Side-chain changes in a minibinder against an AB hydrolase-1 domain-containing protein

The target is an AB hydrolase-1 domain-containing protein, represented by this sequence: MAPTTQITIPVDDVTLPGDLTVPDDPRGLVVFAHGSGSSRKSPRNQFVAEQLVDRGLATLLFDLLTEAEDRDRDNRFDIDLLTDRLLAATEHVEGRDDVGDLPVGYFGSSTGAAAALRAAGRRPERIGAVVSRGGRVDMAADAFDAVAAPTRLVVGGADTQVLTWNRDAAQDLACETEVTVVEGAGHLFEGEGELEAVAEYAAEWFVEHLTSA

The starting minibinder has this sequence: SLEARIKKIAIMIVEENGYKAQYPITKPLIRRISEEALDYLKENGIIPEDEPDDGDIWNIIEVTVLEELRRRKRQ

Predicted starting complex, target first:
Amino acid sequence: MAPTTQITIPVDDVTLPGDLTVPDDPRGLVVFAHGSGSSRKSPRNQFVAEQLVDRGLATLLFDLLTEAEDRDRDNRFDIDLLTDRLLAATEHVEGRDDVGDLPVGYFGSSTGAAAALRAAGRRPERIGAVVSRGGRVDMAADAFDAVAAPTRLVVGGADTQVLTWNRDAAQDLACETEVTVVEGAGHLFEGEGELEAVAEYAAEWFVEHLTSA
Amino acid sequence: SLEARIKKIAIMIVEENGYKAQYPITKPLIRRISEEALDYLKENGIIPEDEPDDGDIWNIIEVTVLEELRRRKRQ
Repeated sequence: MAPTTQITIPVDDVTLPGDLTVPDDPRGLVVFAHGSGSSRKSPRNQFVAEQLVDRGLATLLFDLLTEAEDRDRDNRFDIDLLTDRLLAATEHVEGRDDVGDLPVGYFGSSTGAAAALRAAGRRPERIGAVVSRGGRVDMAADAFDAVAAPTRLVVGGADTQVLTWNRDAAQDLACETEVTVVEGAGHLFEGEGELEAVAEYAAEWFVEHLTSA
Repeated sequence: SLEARIKKIAIMIVEENGYKAQYPITKPLIRRISEEALDYLKENGIIPEDEPDDGDIWNIIEVTVLEELRRRKRQ
């Protein structure tokens, strides 16, 4: 079992809590960008993270907002703020001895996917892959030209409006992009095997694109 | 399923709102109805007050409200 360390991420005048899990001989680091109103404790993100750790990927789940900030719904949808927070977390882990030299990818869910794409576009030389789950990638459309990271957009087949937005994004993203549909799944991936499929698609993408071998 | 229950309640709240097809569908309208639906879900114990995936719940509500308002506008 890979150990999890609680860390704190300083950003300007606040600190953000994070849970960093590092397996033996990690091949990369995946930083999670949770959706609006969620946190590092998202059960769906924690499940995906566990599967990534089983594939030799270190994971960071952290809070994009403090508890006080999260009470203001306007902050939850402030994609520029969320992007700044994801970039700050990325910079913080770059300074760590245990993970600082690893290739970095982003896993984003819902509004967190918009932040992940924006952040990847601001650090195109550093971010090696992006995976989106049910992502509100439409909220990052003005950043699409800047994203260099290979991007996999995982969407439920029954999540029809989100699927439409993700297919439109795939036509406009500058990077290598795949839309991956989990047939029959809604936004929550509640059906048998559905979240497992999300985790497998994410792991495949990060293993392919984050390995330096 | 939880998602099906959320959608059903969001549709109910749109219906109770009394939306009329001659009016435009605006972001403030969608937000207000979505907030009412979320409050209903929490007040009736369908989701916890401190739901850890609140953002996924919000997205389901907001998309459902938008789709239902669009459906009613076409009628």

None of these binders has been made or assayed; all structures and binding effects are computed predictions.

The first step changes binder Asp56 to Thr, in helix 3, and predicted affinity is far lower than for the starting design. The aspartate forms salt bridges with target Arg44 and Arg133 and lies against His187 and Leu188, whereas threonine keeps only the Leu188 contact. Removing a negative charge from beside two arginines is the likely cost. The starting design remains the baseline, the best design so far, on which the next change is made.

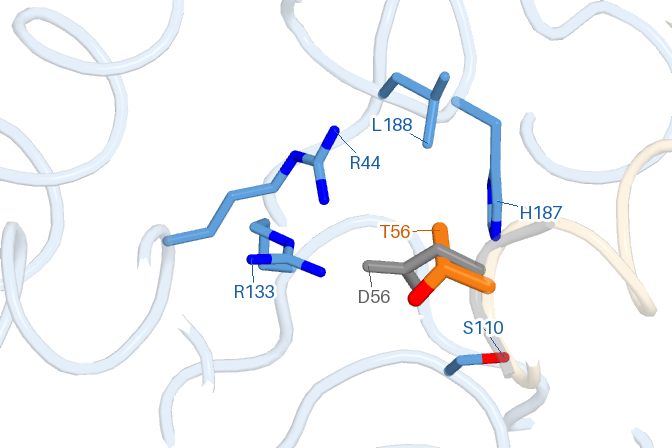
Binder Asp56 to Thr, with the old side chain in gray, the new one in orange and target residues, including Arg44, Arg133 and Leu188, in blue. The close-ups each come from a single predicted structure, whose polar contacts are dashed; a bond that most other predictions lack is treated as absent in the text.

With Gly55 to Leu and Glu62 to Lys, both in helix 3, the modelled association seems to deteriorate sharply. In the baseline, Gly55 makes a backbone hydrogen bond with target Ser36, and Glu62 pairs with target Arg136. The variant cannot be placed reliably on the target. Lysine may repel the arginine, or leucine may fit poorly, but their effects cannot be separated, and both are discarded.

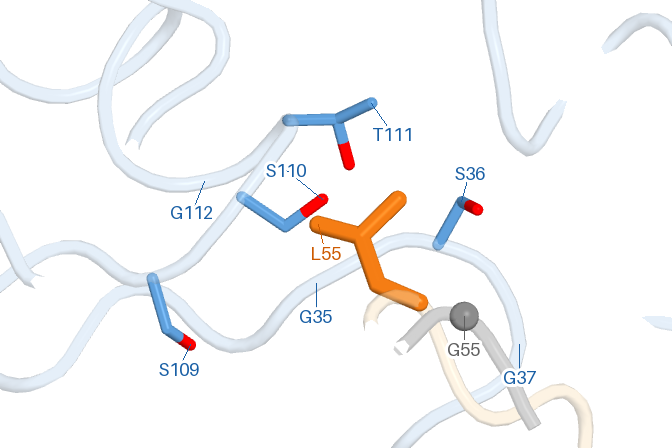
Binder Gly55 to Leu, overlaid on the earlier pose, near target Gly35, Ser36, Ser110 and Thr111.

Should the binder carry Asn59 to Asp, its affinity is predicted to rise. In helix 3, the asparagine hydrogen bonds to target Arg136 and His187. Aspartate keeps the His187 bond, adds one to target Ser110 and forms a salt bridge with Arg136. The two side chains are nearly the same shape, so the gain probably comes from charge. This variant becomes the baseline.

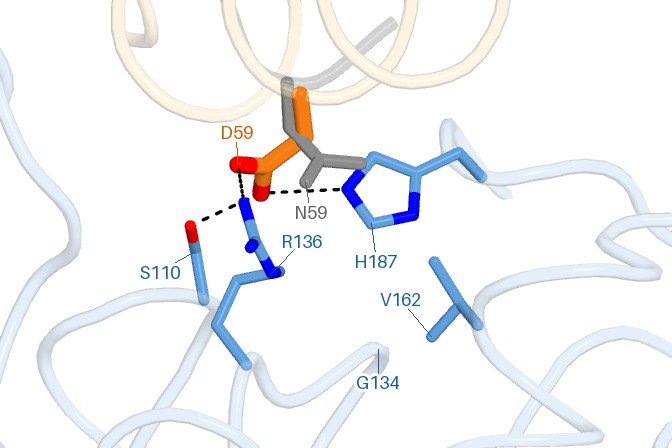
Binder Asn59 to Asp among target Ser110, Arg136 and His187.

The variant combining Glu35 to Phe and Leu38 to Tyr brings neither gain nor loss in predicted binding. Both original helix 2 residues only graze target Arg73. The new rings rest against it, and the tyrosine hydrogen bonds to target Arg76. However, binder Asp54 loses its salt bridge to Arg76, which may offset these additions. The baseline stands.

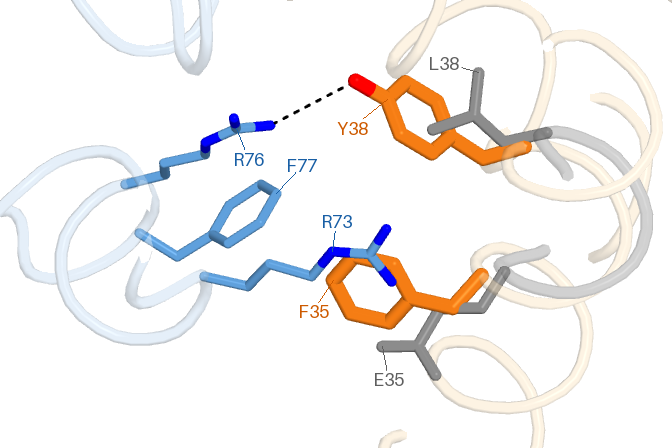
Binder Glu35 to Phe and Leu38 to Tyr beside target Arg73, Arg76 and Phe77.

For Pro52 to Tyr, in the loop before helix 3, computed affinity is similar to that of the baseline. Proline touches target Pro43 and bonds through its backbone to Ser38, while tyrosine lies against target Arg44 and Leu188. Binder Asp53 and Asp56 both lose their salt bridges to Arg44, so new packing appears to replace ionic contacts. Proline is retained.

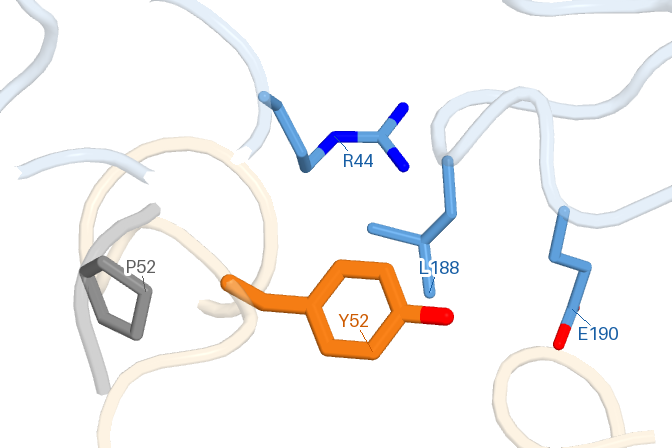
Binder Pro52 to Tyr, with the earlier binder overlaid on the new pose, near target Arg44, Leu188 and Glu190.

With Leu2 to Tyr and Leu38 to Phe, the predicted association seems to hold. In helix 1, tyrosine preserves the packing against target Leu188 but lacks the backbone hydrogen bond to Glu190. Phenylalanine, like the leucine it replaces, hardly reaches target Arg73. Neither ring finds a new partner, and neither is carried forward.

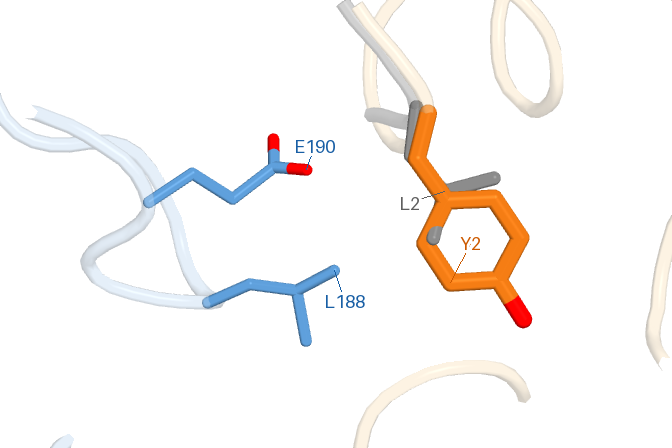
Binder Leu2 to Tyr next to target Leu188 and Glu190.

If the binder takes Ile57 to Val and Ile60 to Gln, its affinity is expected to fall. Both helix 3 isoleucines press against target Leu188, and Ile60 also meets target His187. Their replacements make only glancing contact, valine with Leu188 and glutamine with His187. Reduced nonpolar packing is a plausible cause, although the share of each change is unknown. The baseline is unchanged.

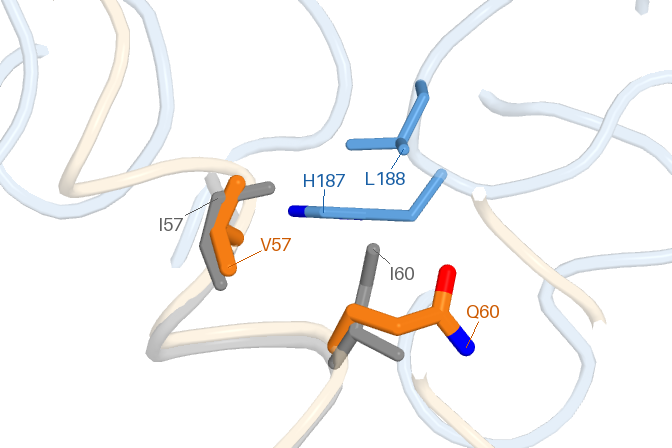
Binder Ile57 to Val and Ile60 to Gln opposite target His187 and Leu188.

The Gly55 to Gln variant is kept as the new baseline, since it is predicted to bind better. Glycine offers a backbone hydrogen bond to target Ser36, whereas glutamine reaches target Gly35, Ser110 and Thr111. Filling this fairly polar site seems to outweigh the loss of that bond and of some contacts from binder Asp53 and Asp54. Position 55 evidently has room for a side chain, so size alone is unlikely to explain the second step.

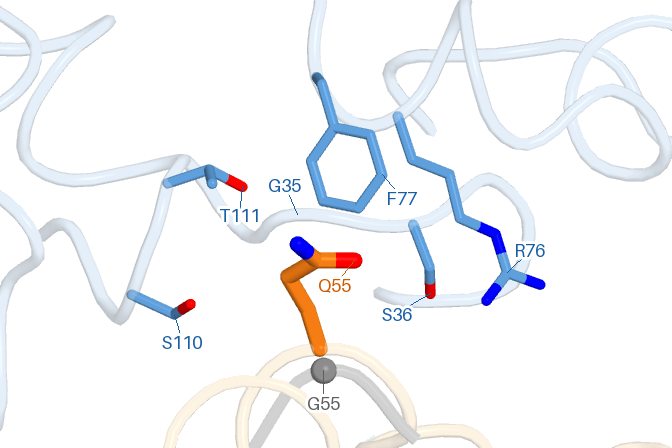
Binder Gly55 to Gln among target Gly35, Ser36, Ser110 and Thr111.

Changing Glu62 to Asp leaves predicted affinity close to that of the baseline. Either acid forms a salt bridge from helix 3 to target Arg136, suggesting that this pairing tolerates a shorter side chain when the charge is preserved. Glutamate stays.

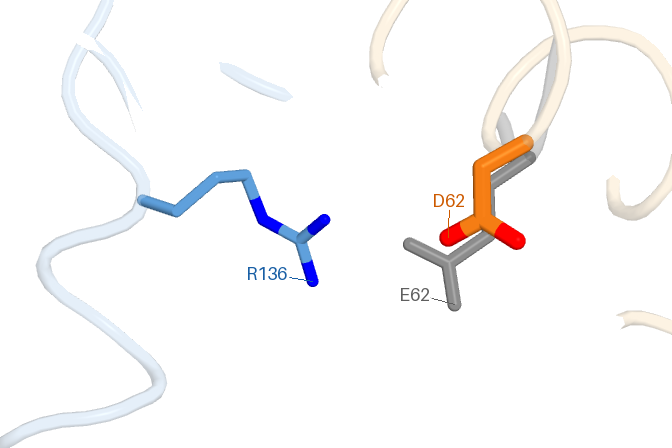
Binder Glu62 to Asp facing target Arg136.

With Asp56 to Tyr, the computed association appears to weaken. In the current baseline, the aspartate forms a salt bridge with target Arg133. Tyrosine hydrogen bonds to target Ser109 and Arg133 and also lies against Ser110 and His187. These broader, neutral contacts apparently do not compensate for the lost charge pair, and the change is set aside.

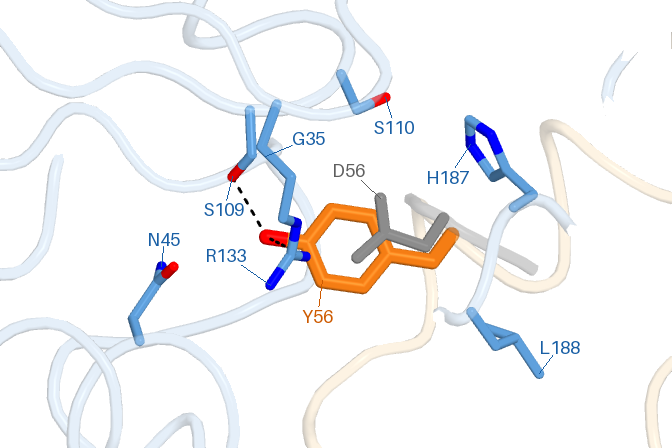
Binder Asp56 to Tyr near target Ser109, Ser110, Arg133 and His187.

Should the binder instead carry Asp56 to Pro, its affinity is predicted to fall steeply. Proline sits against target His187 and Leu188 but cannot pair with Arg133, and binder Asp53 loses contacts with target Ser42 and Arg44. Besides removing the charge, the rigid ring may disturb the beginning of helix 3. Aspartate is again retained.

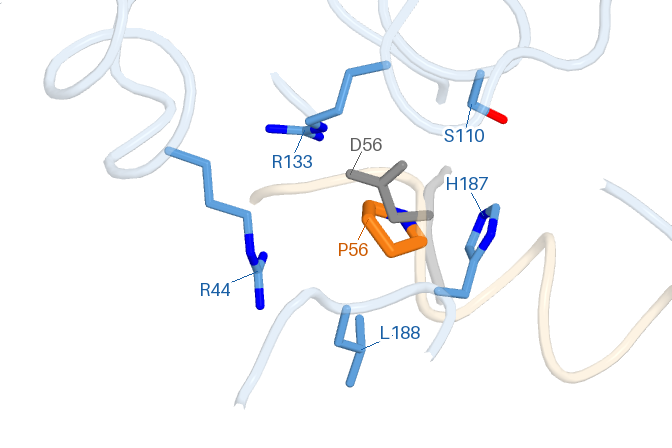
Binder Asp56 to Pro near target Arg44, Arg133, His187 and Leu188.

The Val63 to Ile variant shows no clear gain or loss in modelled binding. Both residues rest against target Gln161 and Trp165 from farther along helix 3. The extra methyl group seems to be accommodated without reaching anything new, and the baseline keeps valine.

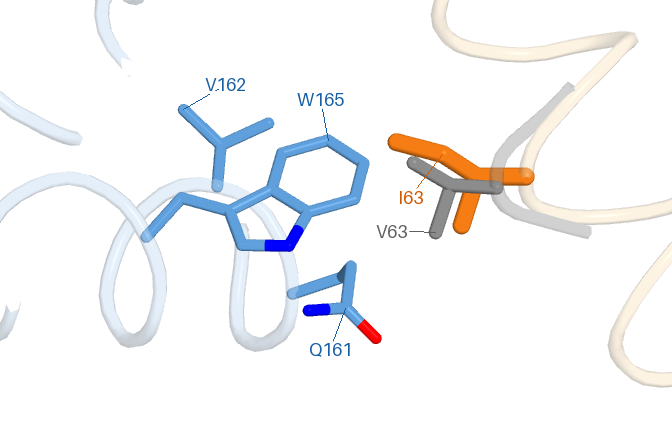
Binder Val63 to Ile beside target Gln161, Val162 and Trp165.

For Glu3 to Lys together with Ile57 to Val, predicted affinity is far below the baseline. In helix 1, Glu3 lies against target Gly186 and His187 and hydrogen bonds to the backbone of His187 and Leu188. Lysine only brushes this loop, although nearby target Asp159 and Glu190 might seem to invite a positive charge. Binder Leu2 and position 57 also lose their hold on Leu188. Backbone bonding may matter more here than charge matching, but the valine could contribute, and both changes are dropped.

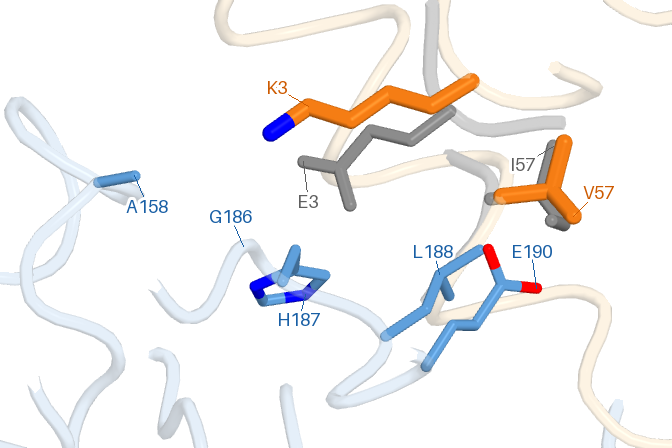
Binder Glu3 to Lys and Ile57 to Val around target Gly186, His187, Leu188 and Glu190.

With Asp56 to Ser and Val63 to Tyr, the predicted association seems to deteriorate. Serine gives up the salt bridge to target Arg133 and makes only marginal contacts, while tyrosine keeps the contact with target Gln161 but loses Trp165. The result agrees with the other replacements of Asp56, though it cannot be assigned to serine alone. Neither change is adopted.

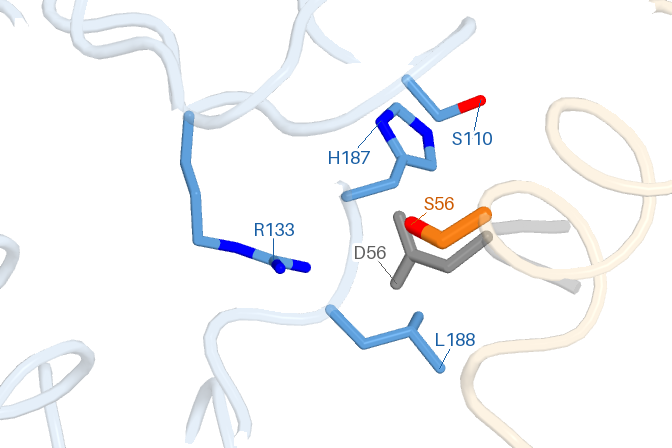
Binder Asp56 to Ser near target Ser110, Arg133, His187 and Leu188.

If the binder carries Asp59 to Arg, its affinity is expected to drop greatly. Aspartate engages target Ser110, Arg136 and His187, whereas the variant yields no dependable binding arrangement from which to read contacts. A long, positive side chain presumably suits the space beside Arg136 poorly. The baseline stands.

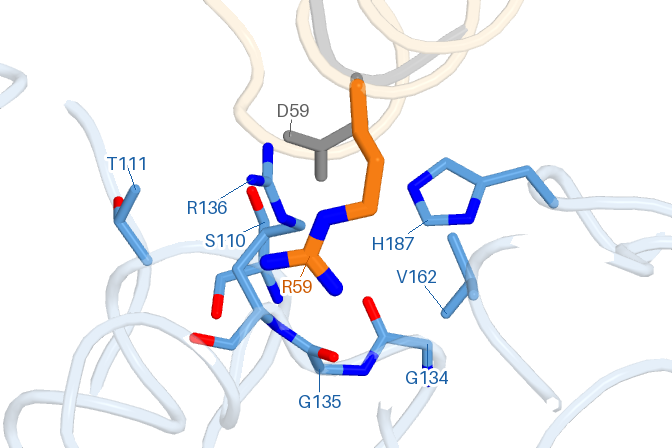
Binder Asp59 to Arg, overlaid on the earlier pose, among target Ser110, Arg136 and His187.

The variant with Asp54 to Glu and Ile60 to Val is predicted to bind better and becomes the baseline. Glutamate preserves the salt bridge to target Arg76, and valine the packing against target His187 and Leu188, so these local contacts do not explain the gain. Elsewhere, binder Glu35 and Asp56 acquire salt bridges to target Arg73 and Arg44, respectively, and binder Glu3 settles against Leu188. A small shift in fit may be responsible, but neither change can be credited alone.

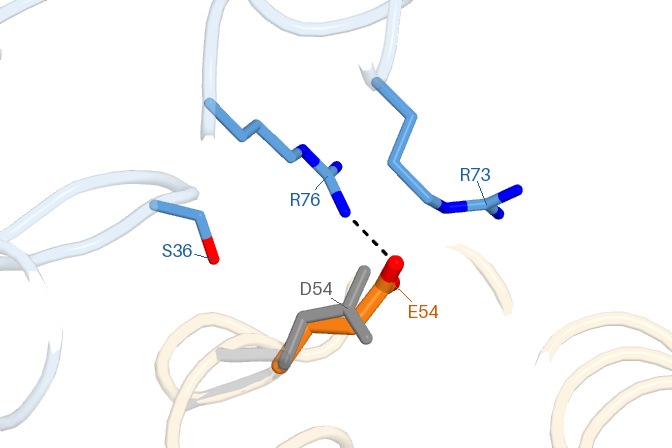
Binder Asp54 to Glu beside target Ser36, Arg73 and Arg76.

For Glu3 to Asp with Glu54 to Ser, computed affinity is lower than for this baseline. Aspartate keeps its own backbone bond to target Glu190 but loses the packing and hydrogen bonds along target Gly186 to Leu188, probably for lack of reach. Serine trades the salt bridge with target Arg76 for contacts with Gly37 and Ser38. Either loss could matter, and both glutamates remain.

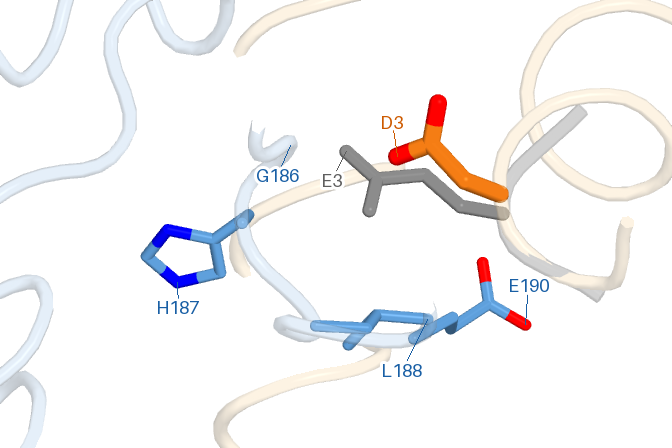
Binder Glu3 to Asp near target Gly186, His187, Leu188 and Glu190.

With Ser1 to Ala, at the binder's amino terminus, the modelled association appears unchanged. Serine scarcely meets target Glu190, while alanine bonds to it through the backbone. Such a bond may be worth little at a flexible chain end, and serine is retained.

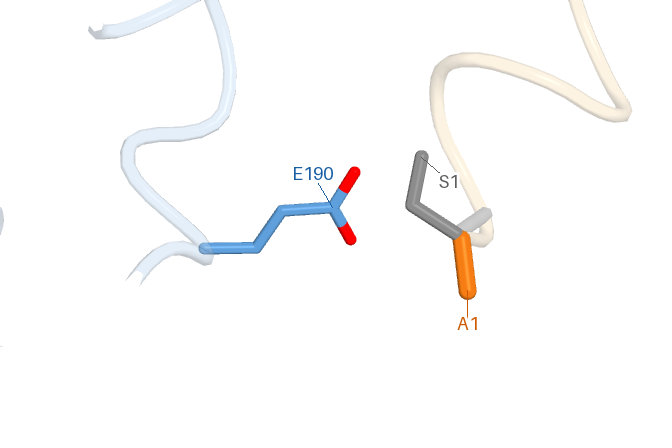
Binder Ser1 to Ala next to target Glu190.

The best design in the series carries Asp54 to Glu, Gly55 to Gln, Asn59 to Asp and Ile60 to Val. Its interface is modelled with confidence, and it is predicted to bind far better than the starting design.

Its sequence is: SLEARIKKIAIMIVEENGYKAQYPITKPLIRRISEEALDYLKENGIIPEDEPDEQDIWDVIEVTVLEELRRRKRQ

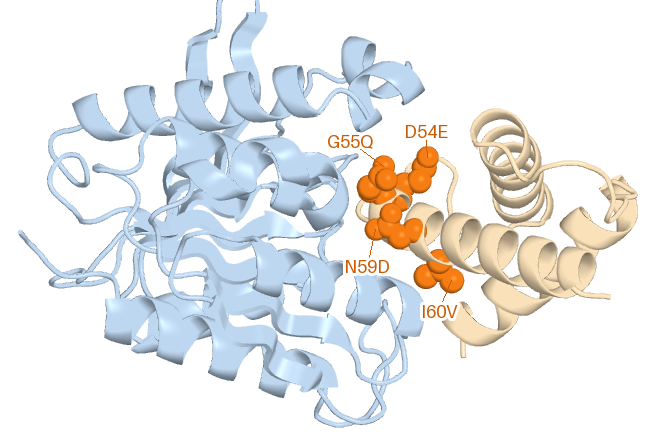
The whole final complex, with the target in pale blue, the binder in pale orange and the side chains that differ from the start as orange spheres.

Against this target, the predictions favor an acidic helix 3 that meets a series of arginines. The clearest cases are binder Asp56, paired with target Arg133 and Arg44, and binder Asp59, paired with target Arg136 and bonded to Ser110 and His187. Binder Glu54 adds a salt bridge to target Arg76, and either acid serves at position 62. Glutamine is preferred to glycine at binder position 55, where it fills space by target Gly35 and Thr111.

Around these polar contacts, the predictions favor aliphatic residues at binder positions 57 and 60, against target Leu188, and at position 63, against target Gln161 and Trp165. They also favor a glutamate at binder position 3 that reaches the backbone of target His187 and Leu188, although the evidence for positions 3, 54, 57 and 60 comes from paired changes. Added aromatic rings at binder positions 2, 35, 38 and 52 bring no predicted benefit. The changes to avoid are those that neutralize Asp56, place a positive charge beside target Arg136, or withdraw the binder from the target loop bearing His187 and Leu188.